User: Which surface of bacterial acyl carrier protein does this nanobody cover?

Target: MIDPLEIETKLLDFLKREVFASAVVVTPETDLIASGFDSMSLVRVLLFIEQSYGFWIPEGEITVDALQNVRSLAATAARILNAR

Starting nanobody: EVQLVESGGGLVQPGGSLRLSCAASGRTFDDLDIGWFRQAPGKGRELVASINKDGDKIYYPDSVEGRFTISRDNAKRMVYLQMNSLRAEDTAVYYCAAWQFDRGQPLSQYWGQGTQVTVSS

The two are predicted to dock like this:
């Protein structure tokens, strides 16, 4: 069972280090697409989740709502992990 | 609707080179971001190169940077991975994959069948 806050924290750290420029402030509520998050960034996050938690988020779960911010993405990932 | 077919894998000695090709069929190749992934036995998938639809954003992880080069030819619907200075740890099945967002729809992902690359003396 995975706490969504744990996933949220790891995603924020990954995005700050690997995806966004160091000057960009990223919070759990930051609008990802408006901040420059694109499909390449998404694939890198999906791989990070697979490496960290051992699953690939199903294609149908990657919606505009899930991608709104880190909080929503982490909640989506936690829900899928905990339902297994 | 998009199909991806990889080719160019094989057996090569350490220090050698291979060029992988990914042929795409179907519509809308120009709208796809494309990447090469690899998976060694008993290990997770690893992204080794990606290129956006416009060709102006390219990514490599540290493990292959300086040795691998991705390119695309939209007129021919081809993506290539030039692999130089190959090492035993590069041994894996290499997959071509493509993805895009449709407005208001989930992410579309397409995967090829894979091509084996073996680096062995």

Expert: It covers a largely hydrophobic helical face, including target M40, L42, V43 and L47, bordered by charged D38, R44, E50 and E59. Numbering is sequential along each chain, not an antibody scheme. All structures and binding outcomes here are computed, not measured.

User: Does F to L at position 101 enhance affinity?

Expert: No, predicted affinity is comparable. In CDR3, F101 touches target S39, L42 and L67. The smaller leucine keeps only L67, though binder R103 picks up target I33, which may compensate.

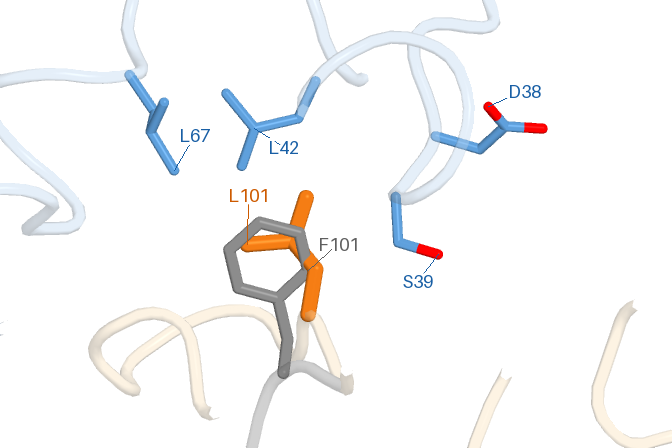
F to L at position 101 beside target D38, S39, L42 and L67, with the old side chain gray, the new one orange and target residues blue. Dashes in these pictures mark polar contacts in a single prediction; the discussion ignores those that don't recur across predictions.

User: Is W to F at position 99 an upgrade?

Expert: Yes, a predicted upgrade, and it becomes the current lead. Both rings rest on target M40 and V43. The smaller one may let this part of CDR3 settle better, as binder W111 now reaches target W56, although binder P106 leaves target G60.

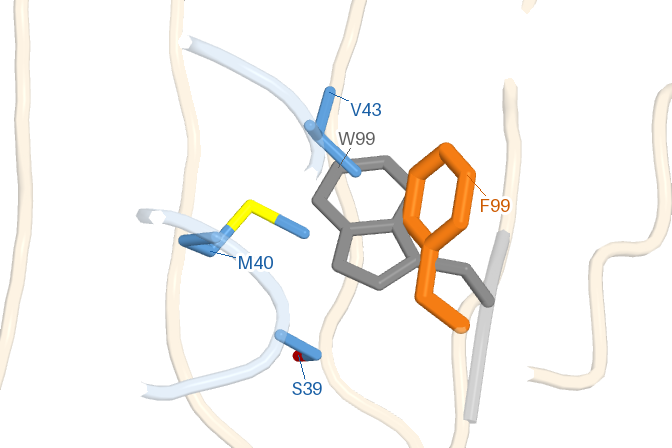
W to F at position 99, with target S39, M40 and V43.

User: What's the likely effect of Y to F at position 59?

Expert: Likely no real change in predicted binding. This CDR2 ring lies against target R44 with or without its hydroxyl, so the replacement is not kept.

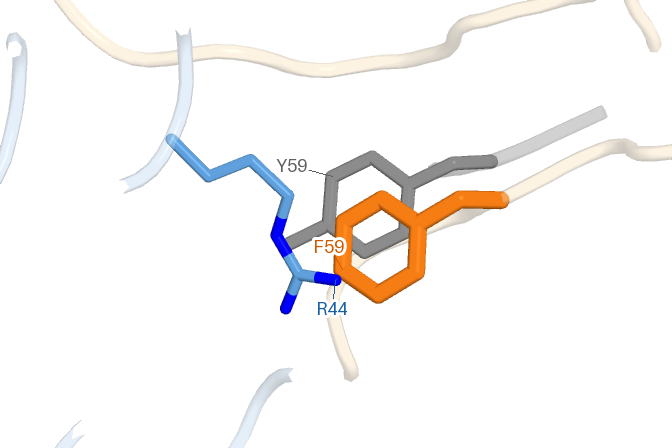
Y to F at position 59, with target R44.

User: Does S to K at position 108 improve on the current lead's affinity?

Expert: No, it is predicted to be comparable. Serine only grazes target E59, whereas lysine forms a salt bridge with it. Binder Q109 loses its own hold on E59, so the gain may be just an exchange.

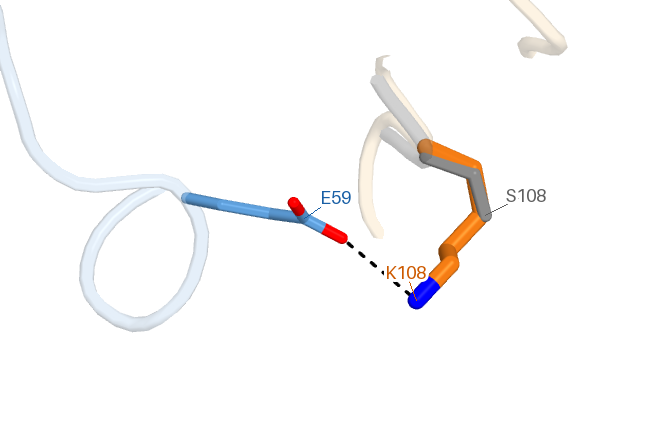
S to K at position 108, with target E59.

User: Is L to F at position 107, with S to V at position 108, an upgrade?

Expert: Yes, an upgrade in the prediction, and both carry forward. F107 retains leucine's contacts with target L42 and I62 and extends to L46, though a backbone hydrogen bond to I62 goes. V108 still only skims target E59. Fuller hydrophobic packing is a plausible cause, but neither replacement is tested alone.

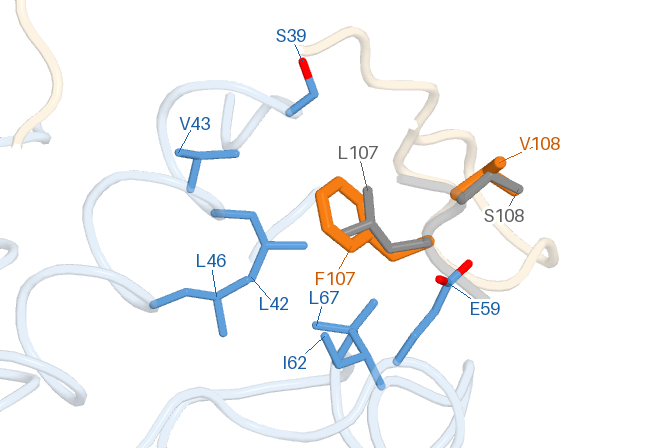
L to F at position 107 and S to V at position 108, with target L42, L46, E59 and I62.

User: What should I expect from Q to M at position 109?

Expert: Likely a gain in modelled binding, making this the current lead. Glutamine leans on target E59. Methionine reaches target V43 and W56, which probably suit its flexible, nonpolar chain, while its backbone hydrogen-bonds to E59. Binder K57 also regains a salt bridge with target D38.

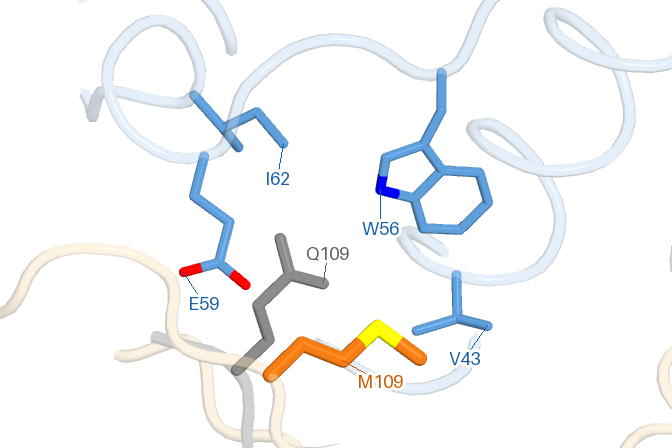
Q to M at position 109, with target V43, W56 and E59.

User: Does Q to G at position 105 enhance affinity?

Expert: No, computed affinity is comparable. Glutamine has no stable target contact to lose, and glycine merely brushes target V64. The current lead stays.

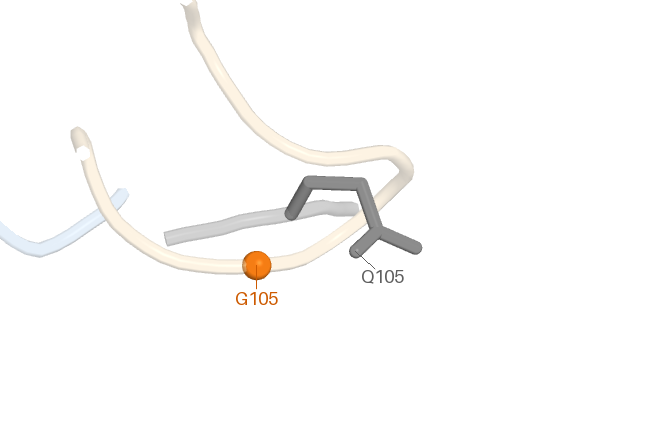
Q to G at position 105, with no target residue close enough to draw.

User: Is D to E at position 33 an upgrade?

Expert: No, a large predicted downgrade. In CDR1, aspartate hydrogen-bonds to target S39 and touches M40. Glutamate keeps only the hydrogen bond, while binder F101 loses target L42 and binder F107 loses target V43 and L46. Holding that bond with a longer chain may displace the hydrophobic packing.

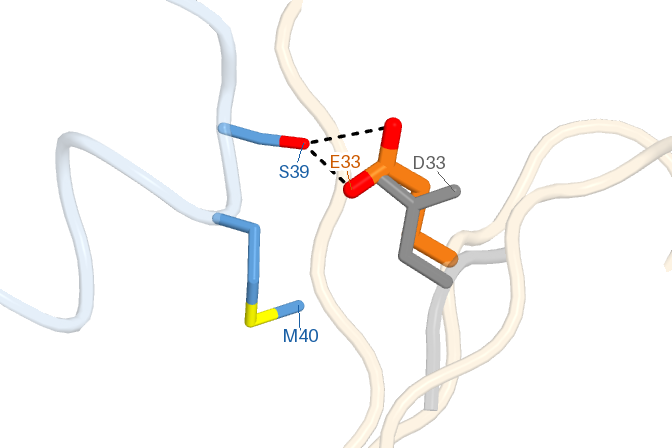
D to E at position 33, with target S39 and M40.

User: What's the likely effect of K to L at position 57, R to L at position 103 and F to E at position 107?

Expert: Likely a large loss in predicted binding, with no reliable placement on the target. The replacements remove K57's salt bridge partner charge for target D38, R103's side chain beside target I33, and F107's ring against target L42, V43, L46 and I62. A charge in that oily patch is a natural suspect, but the effects cannot be separated.

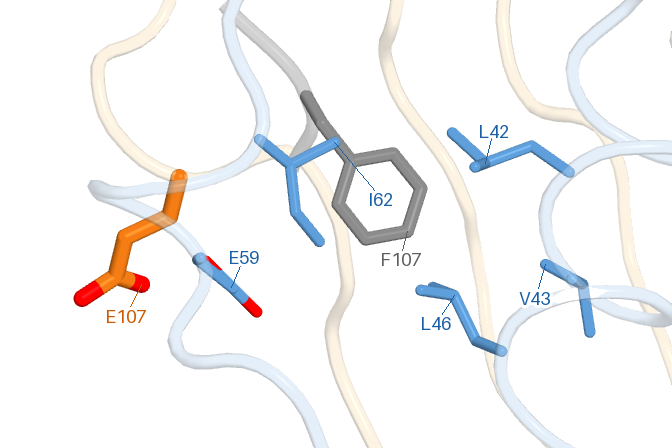
F to E at position 107, laid onto the earlier design's pose, with target L42, V43, L46 and I62.

User: Do D to R at position 33, G to L at position 104 and F to W at position 107 enhance affinity?

Expert: No, modelled affinity is comparable, so none is kept. Glycine hardly meets the target, whereas L104 spreads across target I33, F37, L42, L67 and their neighbors. W107 keeps phenylalanine's contacts and adds target S39. However, R33 lacks the hydrogen bond to S39, and binder K57 loses its salt bridge. These gains and losses may cancel.

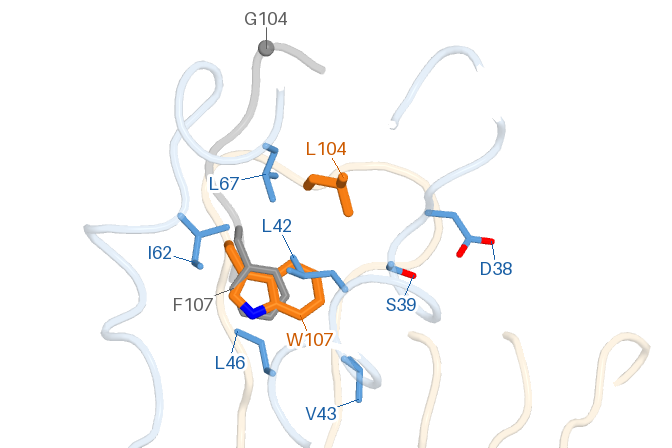
F to W at position 107 and G to L at position 104, with target S39, L42, L46, I62 and L67.

User: Is Q to Y at position 100 an upgrade?

Expert: No, more of a sidegrade in the prediction. Both residues only graze target S39, so the ring apparently finds nothing to grip.

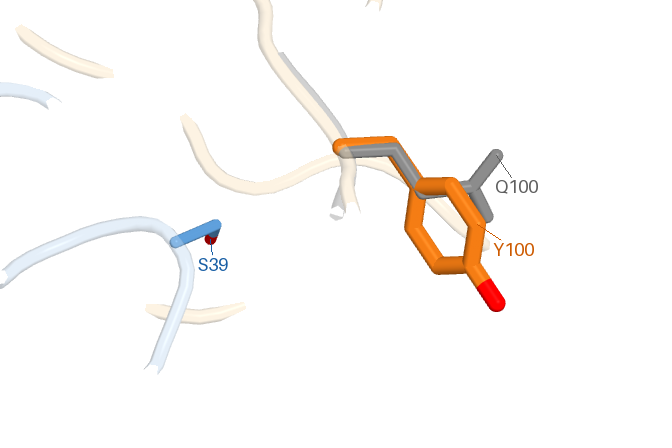
Q to Y at position 100, with target S39.

User: What's the likely effect of F to I at position 101?

Expert: Likely no real change in computed binding. Isoleucine keeps target S39 and L67, trading I33 and L42 for target F37 and D38. As with leucine, another hydrophobic shape seems tolerated, and F101 stays.

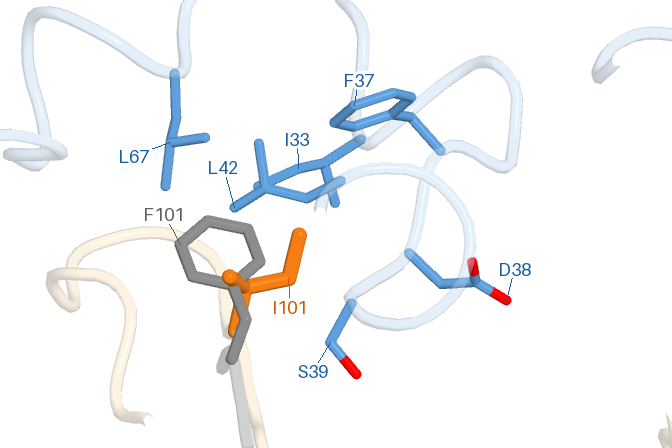
F to I at position 101, with target I33, F37, D38, S39, L42 and L67.

User: Do I to V at position 58, Y to W at position 59 and M to H at position 109 enhance affinity?

Expert: No, predicted affinity is greatly diminished. Position 58 loses a faint touch on target M40. W59 still lies against target R44 but lacks the hydrogen bond tyrosine makes in the current lead. H109 hydrogen-bonds to target E59 but abandons V43 and W56. That lost packing may matter most, though no replacement is isolated.

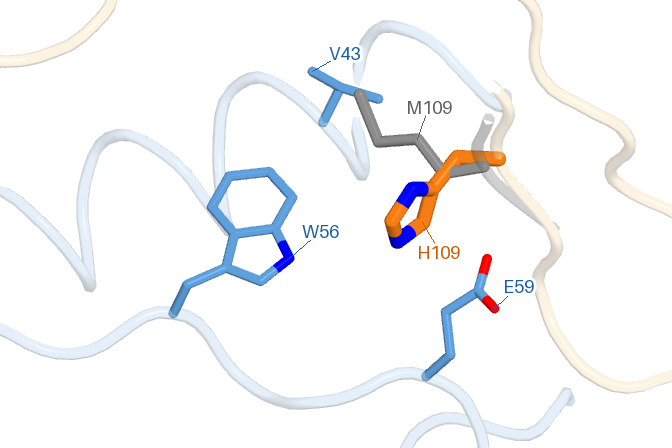
M to H at position 109, with target V43, W56 and E59.

User: Is Q to G at position 100, with Q to G at position 105 and P to T at position 106, an upgrade?

Expert: Yes, a large predicted upgrade, and all three enter the current lead. Position 100 remains marginal. Positions 105 and 106 previously lack stable contacts, but now G105 makes a backbone hydrogen bond with target V64, and T106 rests on target G60. Binder F107 also recovers its backbone bond with target I62. A more flexible CDR3 may align better with this stretch. G105 alone makes little difference, so the gain appears to need one or both of the others.

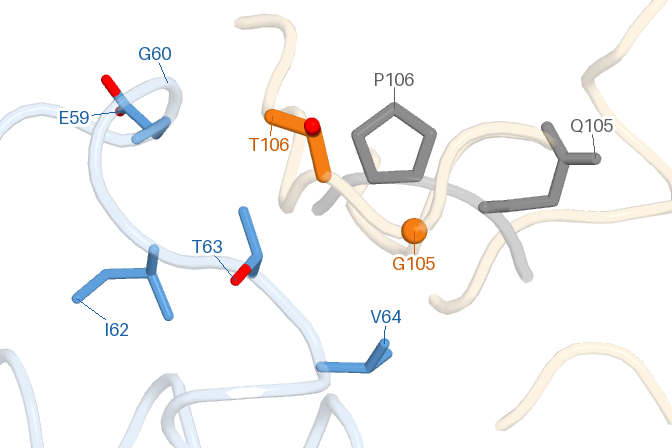
P to T at position 106 and Q to G at position 105, with target G60, I62 and V64.

User: What should I expect from K to S at position 53?

Expert: Likely no real change in predicted binding. Neither side chain at this CDR2 position steadily contacts the target, and lysine stays.

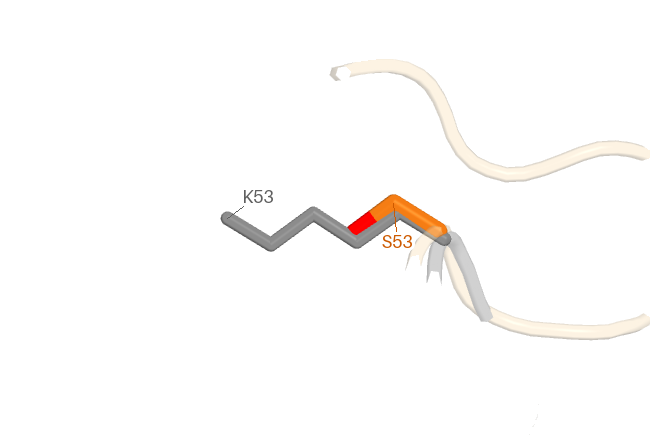
K to S at position 53, with no target residue close enough to draw.

User: Do I to P at position 51 and Y to F at position 59 enhance affinity?

Expert: No, modelled affinity is diminished. Position 51 loses its light touch on target M40. F59 contacts target M40 and R44 but cannot hydrogen-bond to R44, and binder K57 loses target D38 and M40. Proline may distort CDR2, since F59 alone is neutral, though that comparison uses an earlier lead.

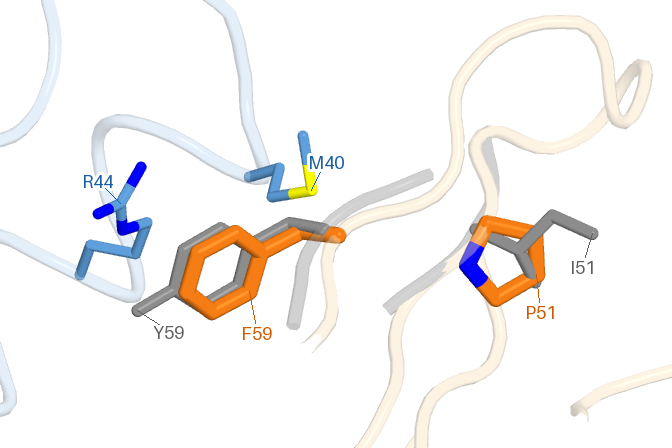
Y to F at position 59 and I to P at position 51, with target M40 and R44.

User: Which design is best overall?

Expert: The one carrying F99, G100, G105, T106, F107, V108 and M109. Its interface is confidently modelled, and it is predicted to bind far better than the start.

Final nanobody: EVQLVESGGGLVQPGGSLRLSCAASGRTFDDLDIGWFRQAPGKGRELVASINKDGDKIYYPDSVEGRFTISRDNAKRMVYLQMNSLRAEDTAVYYCAAFGFDRGGTFVMYWGQGTQVTVSS

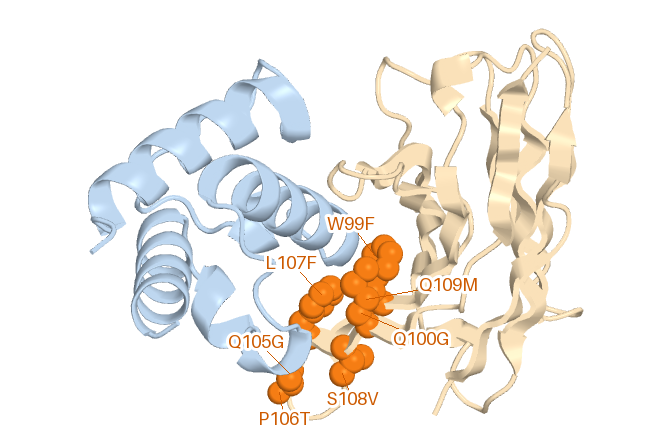
The whole final complex, with the target pale blue, the binder pale orange and side chains that differ from the start as orange spheres.

User: So what does this target want from a binder?

Expert: The predictions favor a hydrophobic CDR3: phenylalanine rather than tryptophan at 99 over target M40 and V43, an aromatic ring at 107 against target L42, L46 and I62, and methionine at 109 against target V43 and W56. Position 101 accepts several hydrophobic shapes. They also favor the combination of G100, G105 and T106, with the loop's backbone bonding to target I62 and V64.

Around that core, binder F37 covers target V43 and L47, while binder D33, R45, K57 and Y59 make polar links to target S39, E50, D38 and R44, respectively. The clearest thing to avoid is glutamate at 33. Glutamate at 107, histidine at 109 and proline at 51 are also suspect, though each appears only alongside other replacements. Extra contacts bring little predicted benefit when they displace existing ones.